Side-chain substitutions in a minibinder against GpmB

The target is the phosphoglycerate mutase GpmB.

Target sequence: MGTLYLVRHGQASFGAADYDNLSELGRRQSVRLGEYWRERGMKFDAVITGTLKRHRQTWEGIAKGLGLTRDDVLPWPGLNEYDSEAVIATIHEGKLEKPDSPEMYRHHFRLLREGLGAWMQGKTAPVGMPSYVDFLAGVTTALDHVRDKHHGAKVLVVSSGGPISTAVGHVLGTSAETTIELNLRIRNTSVTEFAFTPKRHMLVTYNTLPHLDGPAYEGWVTYA

Starting binder sequence: MTLSLEERRDNARAVIRFFRREARRAREAGKPGVFALDVLREMAGYIAAYSGFDQEDILAAILS

Here is the predicted structure of the unmutated complex.
Amino acid sequence: MGTLYLVRHGQASFGAADYDNLSELGRRQSVRLGEYWRERGMKFDAVITGTLKRHRQTWEGIAKGLGLTRDDVLPWPGLNEYDSEAVIATIHEGKLEKPDSPEMYRHHFRLLREGLGAWMQGKTAPVGMPSYVDFLAGVTTALDHVRDKHHGAKVLVVSSGGPISTAVGHVLGTSAETTIELNLRIRNTSVTEFAFTPKRHMLVTYNTLPHLDGPAYEGWVTYA
Amino acid sequence: MTLSLEERRDNARAVIRFFRREARRAREAGKPGVFALDVLREMAGYIAAYSGFDQEDILAAILS
């Protein structure tokens, strides 16, 4: 029986056109996860990442904390995040201003939930990104690759809330609405664990932060 | 469970095809975003390290 660890990237740089970089805290979260695993003798037989900068930077932080380097990390574009602006644009006319209050954040998330639902049901085709059928296939082919190629192995995957929640929802058979709720609660550098055999994946844990448990990490829990 | 070089190359070819499709979709929409040339070159570097393929050959394939 193998084990698959799905990690959401560290906190990204908010408010910039280059959201695809980790913040300083995101880098520290990633290193801390690697240190946590090193302290416990964790070793990974394979590492797979999405191809966004924040995915690679998260792996680089984890690798630093583990005290190692490796050149066999598989980049997997099917583990990349959807474009939330493109998704919202299919159900909302006009440009949303950058949120600067809790009320504006709630409004943006309400629109995001609506847009994600429409996209996942095939009712919309957000510009410059895959259909949900293609997005799902990108995630499920990564899961299948792990089962087929890494039997009995410990596999690390670094991705985003969209692909991770899609993986959980696919394995558990959740509705689109339930999958969206799972998506929106995934925390930066959280660990979601599947056990797997050649035939299937089985959810073990969802959205855990063992590396941030303790008063030294007060304020390190983030959702961006 | 170490993959052979040929297995890694098969994986790299699949990733290059996927990336070419997505990069083309983004360019046709007028929104290169994370598929801007400097990002694509950096991605090609990671694929090269993984597969042993030449980075510039990978980039050319993605842009074709």

All structures and outcomes here are computed predictions rather than measurements, and real binding may differ.

What does Leu3Asn do to the starting binder, our first reference? Leu3, in the binder's opening loop, rests against target His150. Predicted affinity falls. The mutant cannot be placed reliably on the target, so its contacts are unknown, but a small polar amide may cover the histidine ring less well than leucine.

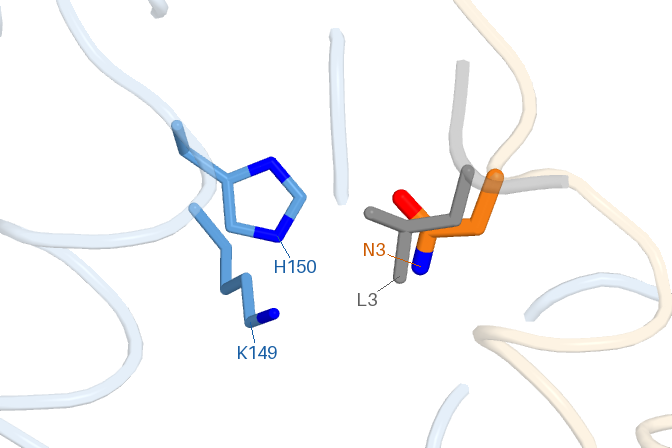
Leu3Asn laid onto the reference pose, with the old side chain in gray, the new one in orange, and target Lys149 and His150 in blue. Here and below, any dashes link polar atoms that lie close in one sampled model; only those that persist from model to model count as bonds in the text.

How does Asn11Leu fare? Asn11, on the binder's first helix, touches target His145. This substitution also lowers predicted affinity. No dependable pose emerges, so a preference for a polar side chain here is only a guess.

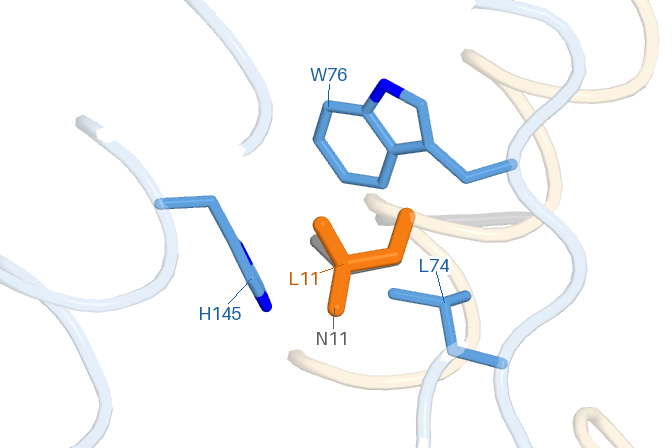
Asn11Leu laid onto the reference pose, near target Leu74, Trp76 and His145.

What happens with Met43Gln, on the second helix? The methionine lies against target Thr51 and Arg56. Predicted affinity rises sharply, and this mutant becomes the reference. Gln43 still touches Thr51 and now hydrogen-bonds to its backbone, while binder Phe19 gains contact with target Pro75. Target Arg56 loses both its contact with position 43 and its salt bridge to binder Glu42. The likely gain is an amide that satisfies a backbone polar group, which methionine does poorly.

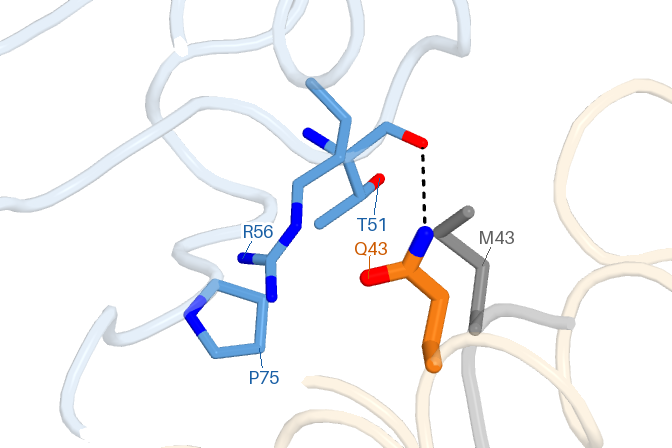
Met43Gln with target Thr51, Arg56 and Pro75.

What is the effect of Ala49Val? Ala49, further along the second helix, only grazes target Asp71. Predicted affinity falls, so alanine stays. The valine presses against Asp71, and binder Arg8 and Lys31 pick up target Asp72 and Val127 respectively, but binder Phe19 leaves Pro75. A larger nonpolar group beside a carboxylate may be poor compensation for that loss.

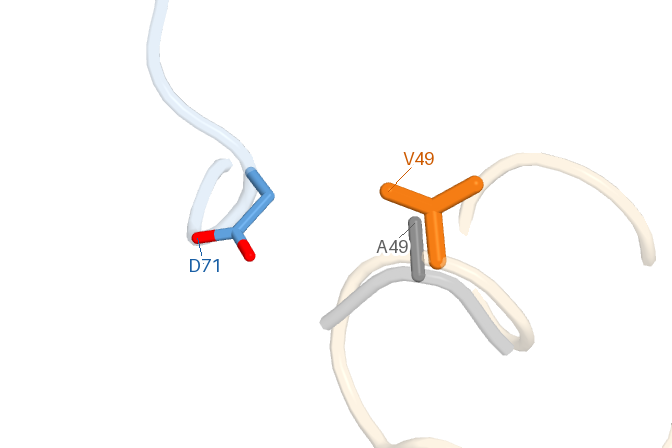
Ala49Val beside target Asp71.

What if Met1Lys and Tyr50His are made together? The backbone of binder Met1 hydrogen-bonds to target Asp45. Tyr50, on the second helix, lies along target Asp72, Val73 and Leu74, and its backbone bonds to that of Asp71. Predicted affinity falls steeply, and neither substitution is kept. There is no trustworthy pose to inspect. The smaller, more polar histidine may cover that stretch poorly, but its effect cannot be separated from the lysine's.

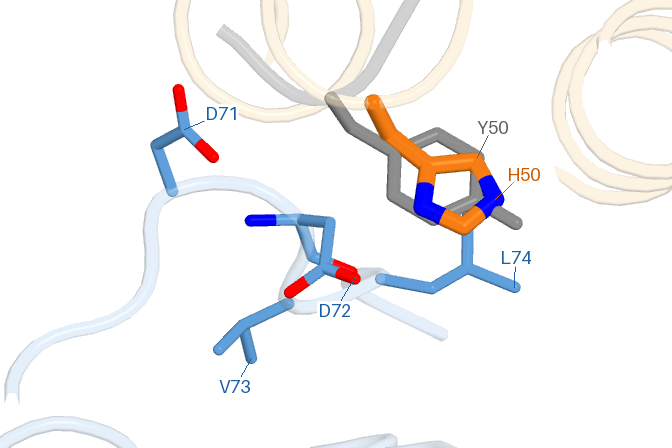
Tyr50His with target Asp71, Asp72, Val73 and Leu74.

How does the pair Leu3His and Lys31Asn compare with the reference? Leu3 touches target His150, while Lys31, in the loop between the binder's helices, just brushes target Val127 and Gly128. The result is a large fall in predicted affinity, and the pair is dropped. His3 touches target Ala46 and His150 and bonds through its backbone to Asp72. Asn31 touches Val127 and hydrogen-bonds to the Gly128 backbone. These added contacts do not explain the fall.

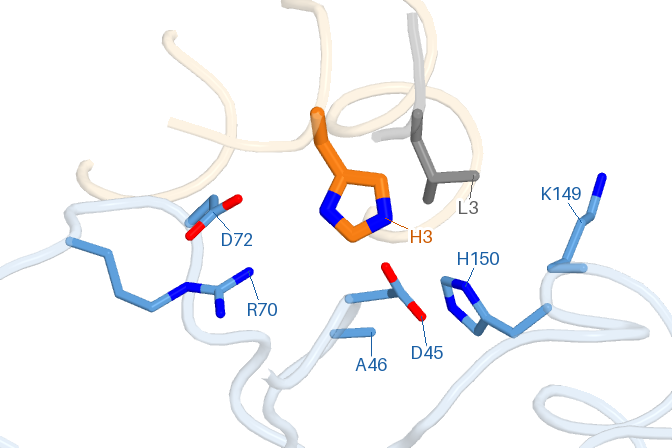
Leu3His among target Asp45, Ala46, Arg70, Asp72, Lys149 and His150.

What comes of Glu22Met? Glu22, on the first helix, makes only glancing contact with target Pro130. Predicted affinity rises, and Met22 joins Gln43 in the reference. The methionine settles against target Pro77. Its flexible, nonpolar chain probably suits the proline ring better than a carboxylate, which is costly to remove from water.

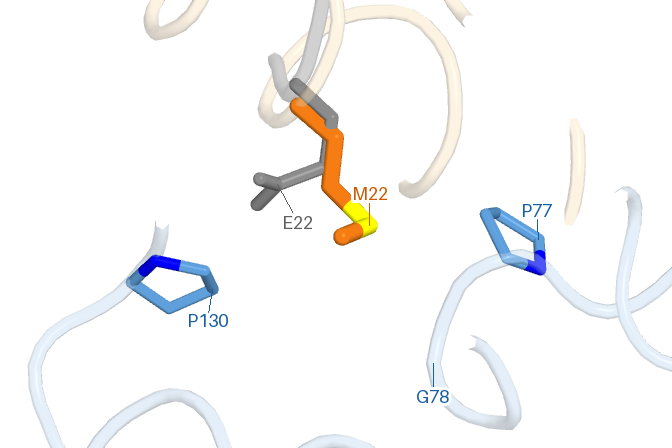
Glu22Met with target Pro77, Gly78 and Pro130.

What does removing a hydroxyl through Tyr46Phe do? Tyr46, on the second helix, leans on target Arg56 and Pro75. Predicted affinity falls, and tyrosine is retained. Phe46 keeps Arg56 but no longer reaches Pro75. The tyrosine shows no hydrogen bond to the target in this reference, so lost packing is the likelier cause.

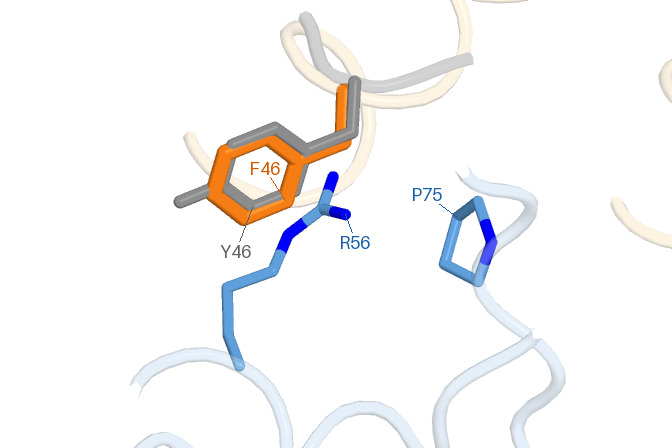
Tyr46Phe with target Arg56 and Pro75.

How do Thr2Arg and Phe18Leu fare together? Thr2, in the opening loop, has no consistent partner, while Phe18, on the first helix, covers target Trp76, Pro77, Gly78 and Gly138. Predicted affinity rises, and both substitutions enter the reference. Arg2 forms a salt bridge with target Asp72, although it also nears the positive charge of target Arg70. Leu18 keeps Trp76 and Pro77. Binder Met22 now reaches Gly78 and binder Ala49 meets Asp71, whereas binder Arg25 leaves Pro130 and Tyr50 loses its backbone bond to Asp71. The gain could come from the charge pair, an easier fit of the smaller leucine, or both.

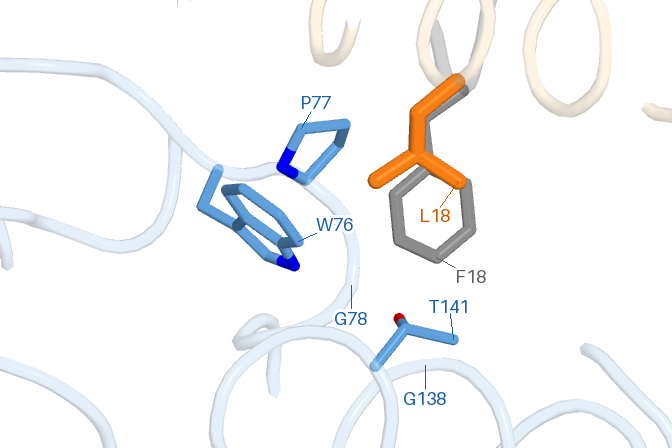
Phe18Leu with target Trp76, Pro77, Gly78, Gly138 and Thr141.

What does adding a hydroxyl through Phe35Tyr do? Phe35, in the binder's connecting loop, sits against target Pro77. Predicted affinity falls a long way, so phenylalanine stays. Tyr35 scarcely meets target Pro77 and Asn80, and binder Ala49 loses Asp71. The hydroxyl's need for water or a polar partner may draw the ring off the proline.

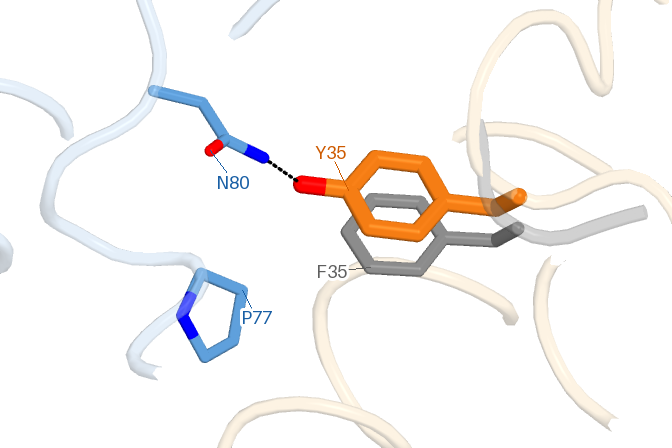
Phe35Tyr near target Pro77 and Asn80.

What follows from combining Asn11Trp and Val34Phe? Asn11 touches target His145, and Val34, in the connecting loop, touches target Leu52. Predicted affinity falls heavily, and the reference stands. Trp11 contacts target Leu74, Trp76 and His145 and hydrogen-bonds to the Pro75 backbone, while Phe34 contacts target Asp20 and Leu52. The binder shifts, gaining contacts that include a salt bridge from its Glu7 to target Lys149. However, its Val15, Phe19 and Met22 lose Leu74, Pro75 and Gly78 respectively. Either large ring, or both, may lever the first helix out of place.

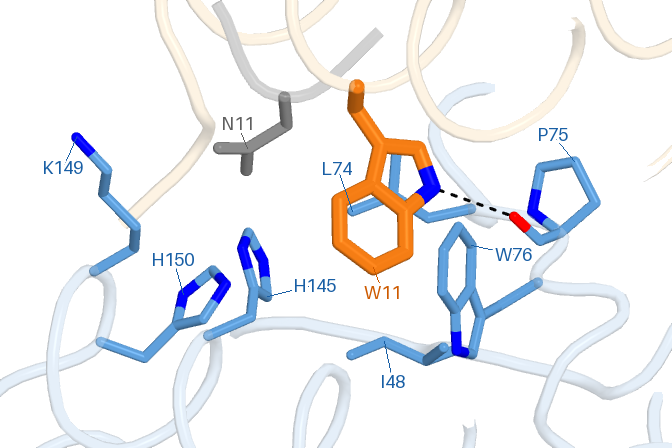
Asn11Trp with target residues including Leu74, Pro75, Trp76 and His145.

How does Tyr46Phe behave now that the reference carries Arg2 and Leu18? Tyr46 still rests on target Arg56 and Pro75. This time predicted affinity is essentially unchanged, and the reference keeps tyrosine. Phe46 holds both contacts here, which suggests that reaching Pro75 matters more than the hydroxyl itself, and that a substitution's effect can depend on the rest of the binder.

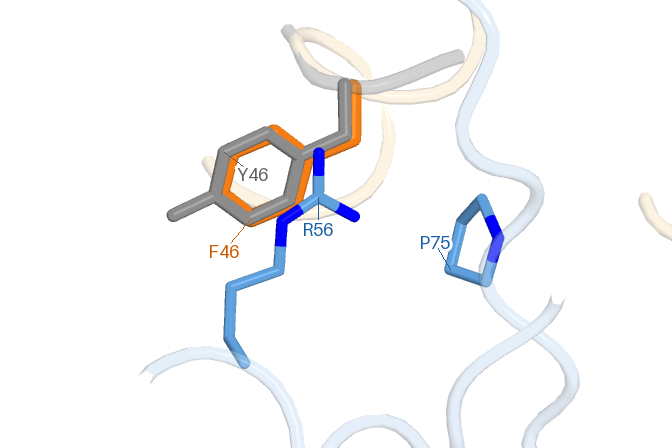
Tyr46Phe beside target Arg56 and Pro75.

What about Tyr46Lys, which puts a charged chain in place of the ring touching target Arg56 and Pro75? Predicted affinity falls, and the lysine is set aside. Lys46 touches Arg56 but misses Pro75, and binder Ala49 loses Asp71. Repulsion between the neighboring positive charges probably adds to the cost of the lost proline contact.

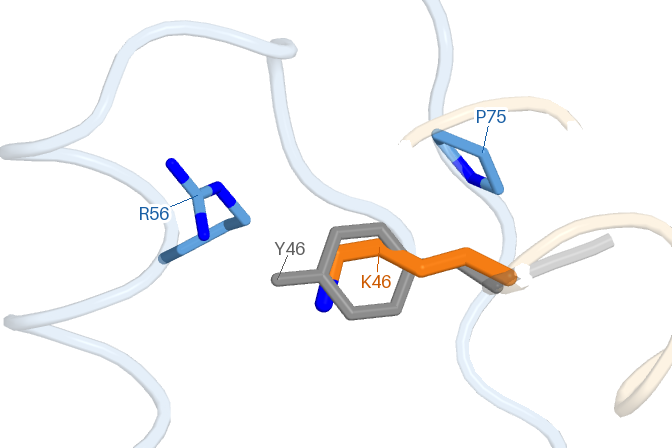
Tyr46Lys with target Arg56 and Pro75.

How does the binder respond to Val15Phe? Val15, on the first helix, sits against target Leu74 and Trp76. There is a steep fall in predicted affinity, and valine remains. The mutant's placement is too uncertain to give contacts, but the ring may be too bulky for the space.

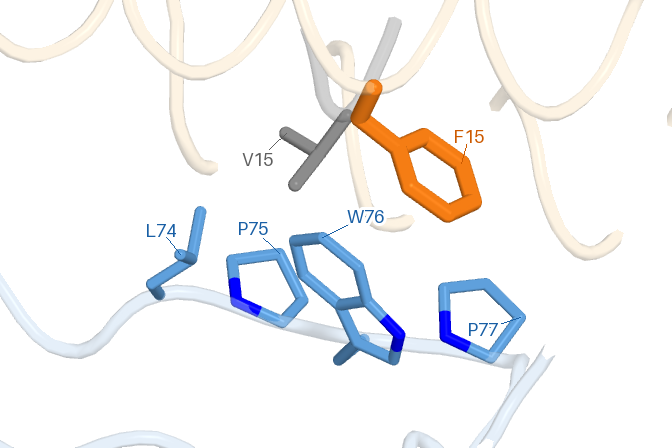
Val15Phe with target Leu74, Pro75, Trp76 and Pro77.

What does Val15Leu do at the same contact with target Leu74 and Trp76? Predicted affinity again falls sharply, leaving the reference unchanged. Leu15 adds target Pro75 and Pro77, and binder Tyr50 regains its backbone bond to Asp71. Yet binder Phe19, Met22 and Ala49 lose Pro75, Gly78 and Asp71 respectively. Even one extra carbon seems enough to unsettle the surrounding packing.

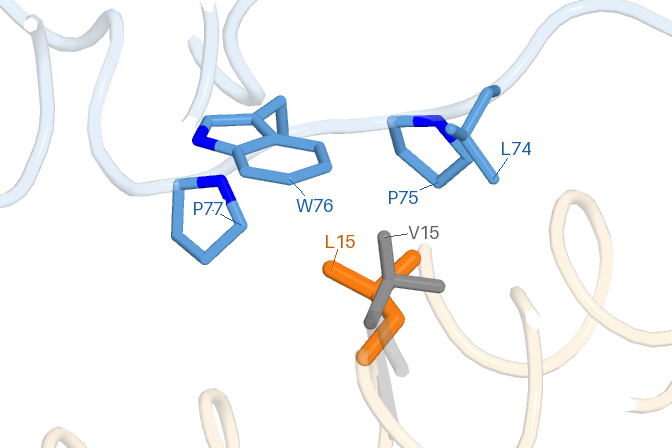
Val15Leu with target Leu74, Pro75, Trp76 and Pro77.

The best design of the series carries Thr2Arg, Phe18Leu, Glu22Met and Met43Gln. Its predicted affinity is far above that of the start, and its interface is modelled with confidence.

Final binder sequence: MRLSLEERRDNARAVIRLFRRMARRAREAGKPGVFALDVLREQAGYIAAYSGFDQEDILAAILS

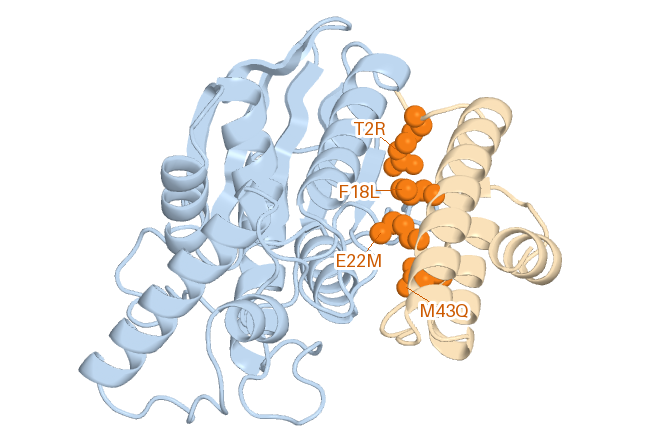
The whole final complex, with the target in pale blue, the binder in pale orange, and side chains that differ from the start as orange spheres.

Against GpmB, the predictions favor a closely fitted nonpolar surface over the target stretch from Leu74 to Gly78. On the binder, this means a compact valine at 15, a flexible methionine at 22, and Leu18, Phe19, Phe35 and Ile47 around them. They also favor an aromatic ring at binder position 46 that spans target Arg56 and Pro75. The best design keeps Tyr50 along target Asp72 to Leu74, with Leu3, Asn11 and Val34 on target His150, His145 and Leu52 respectively.

Among polar groups, the clearest predicted preference is for glutamine at binder position 43, bonded to the backbone of target Thr51. Binder Arg2 and Arg25 pair with target Asp72 and Asp134, though neither is tested alone. The predictions disfavor extra bulk at binder positions 15 and 49, large rings at 11 and 34 together, asparagine at 3, leucine at 11, a hydroxyl on the ring at 35, and a positive charge at 46. Overall, they favor preserving the fit around target Pro75 and Pro77 over adding contacts that disturb it.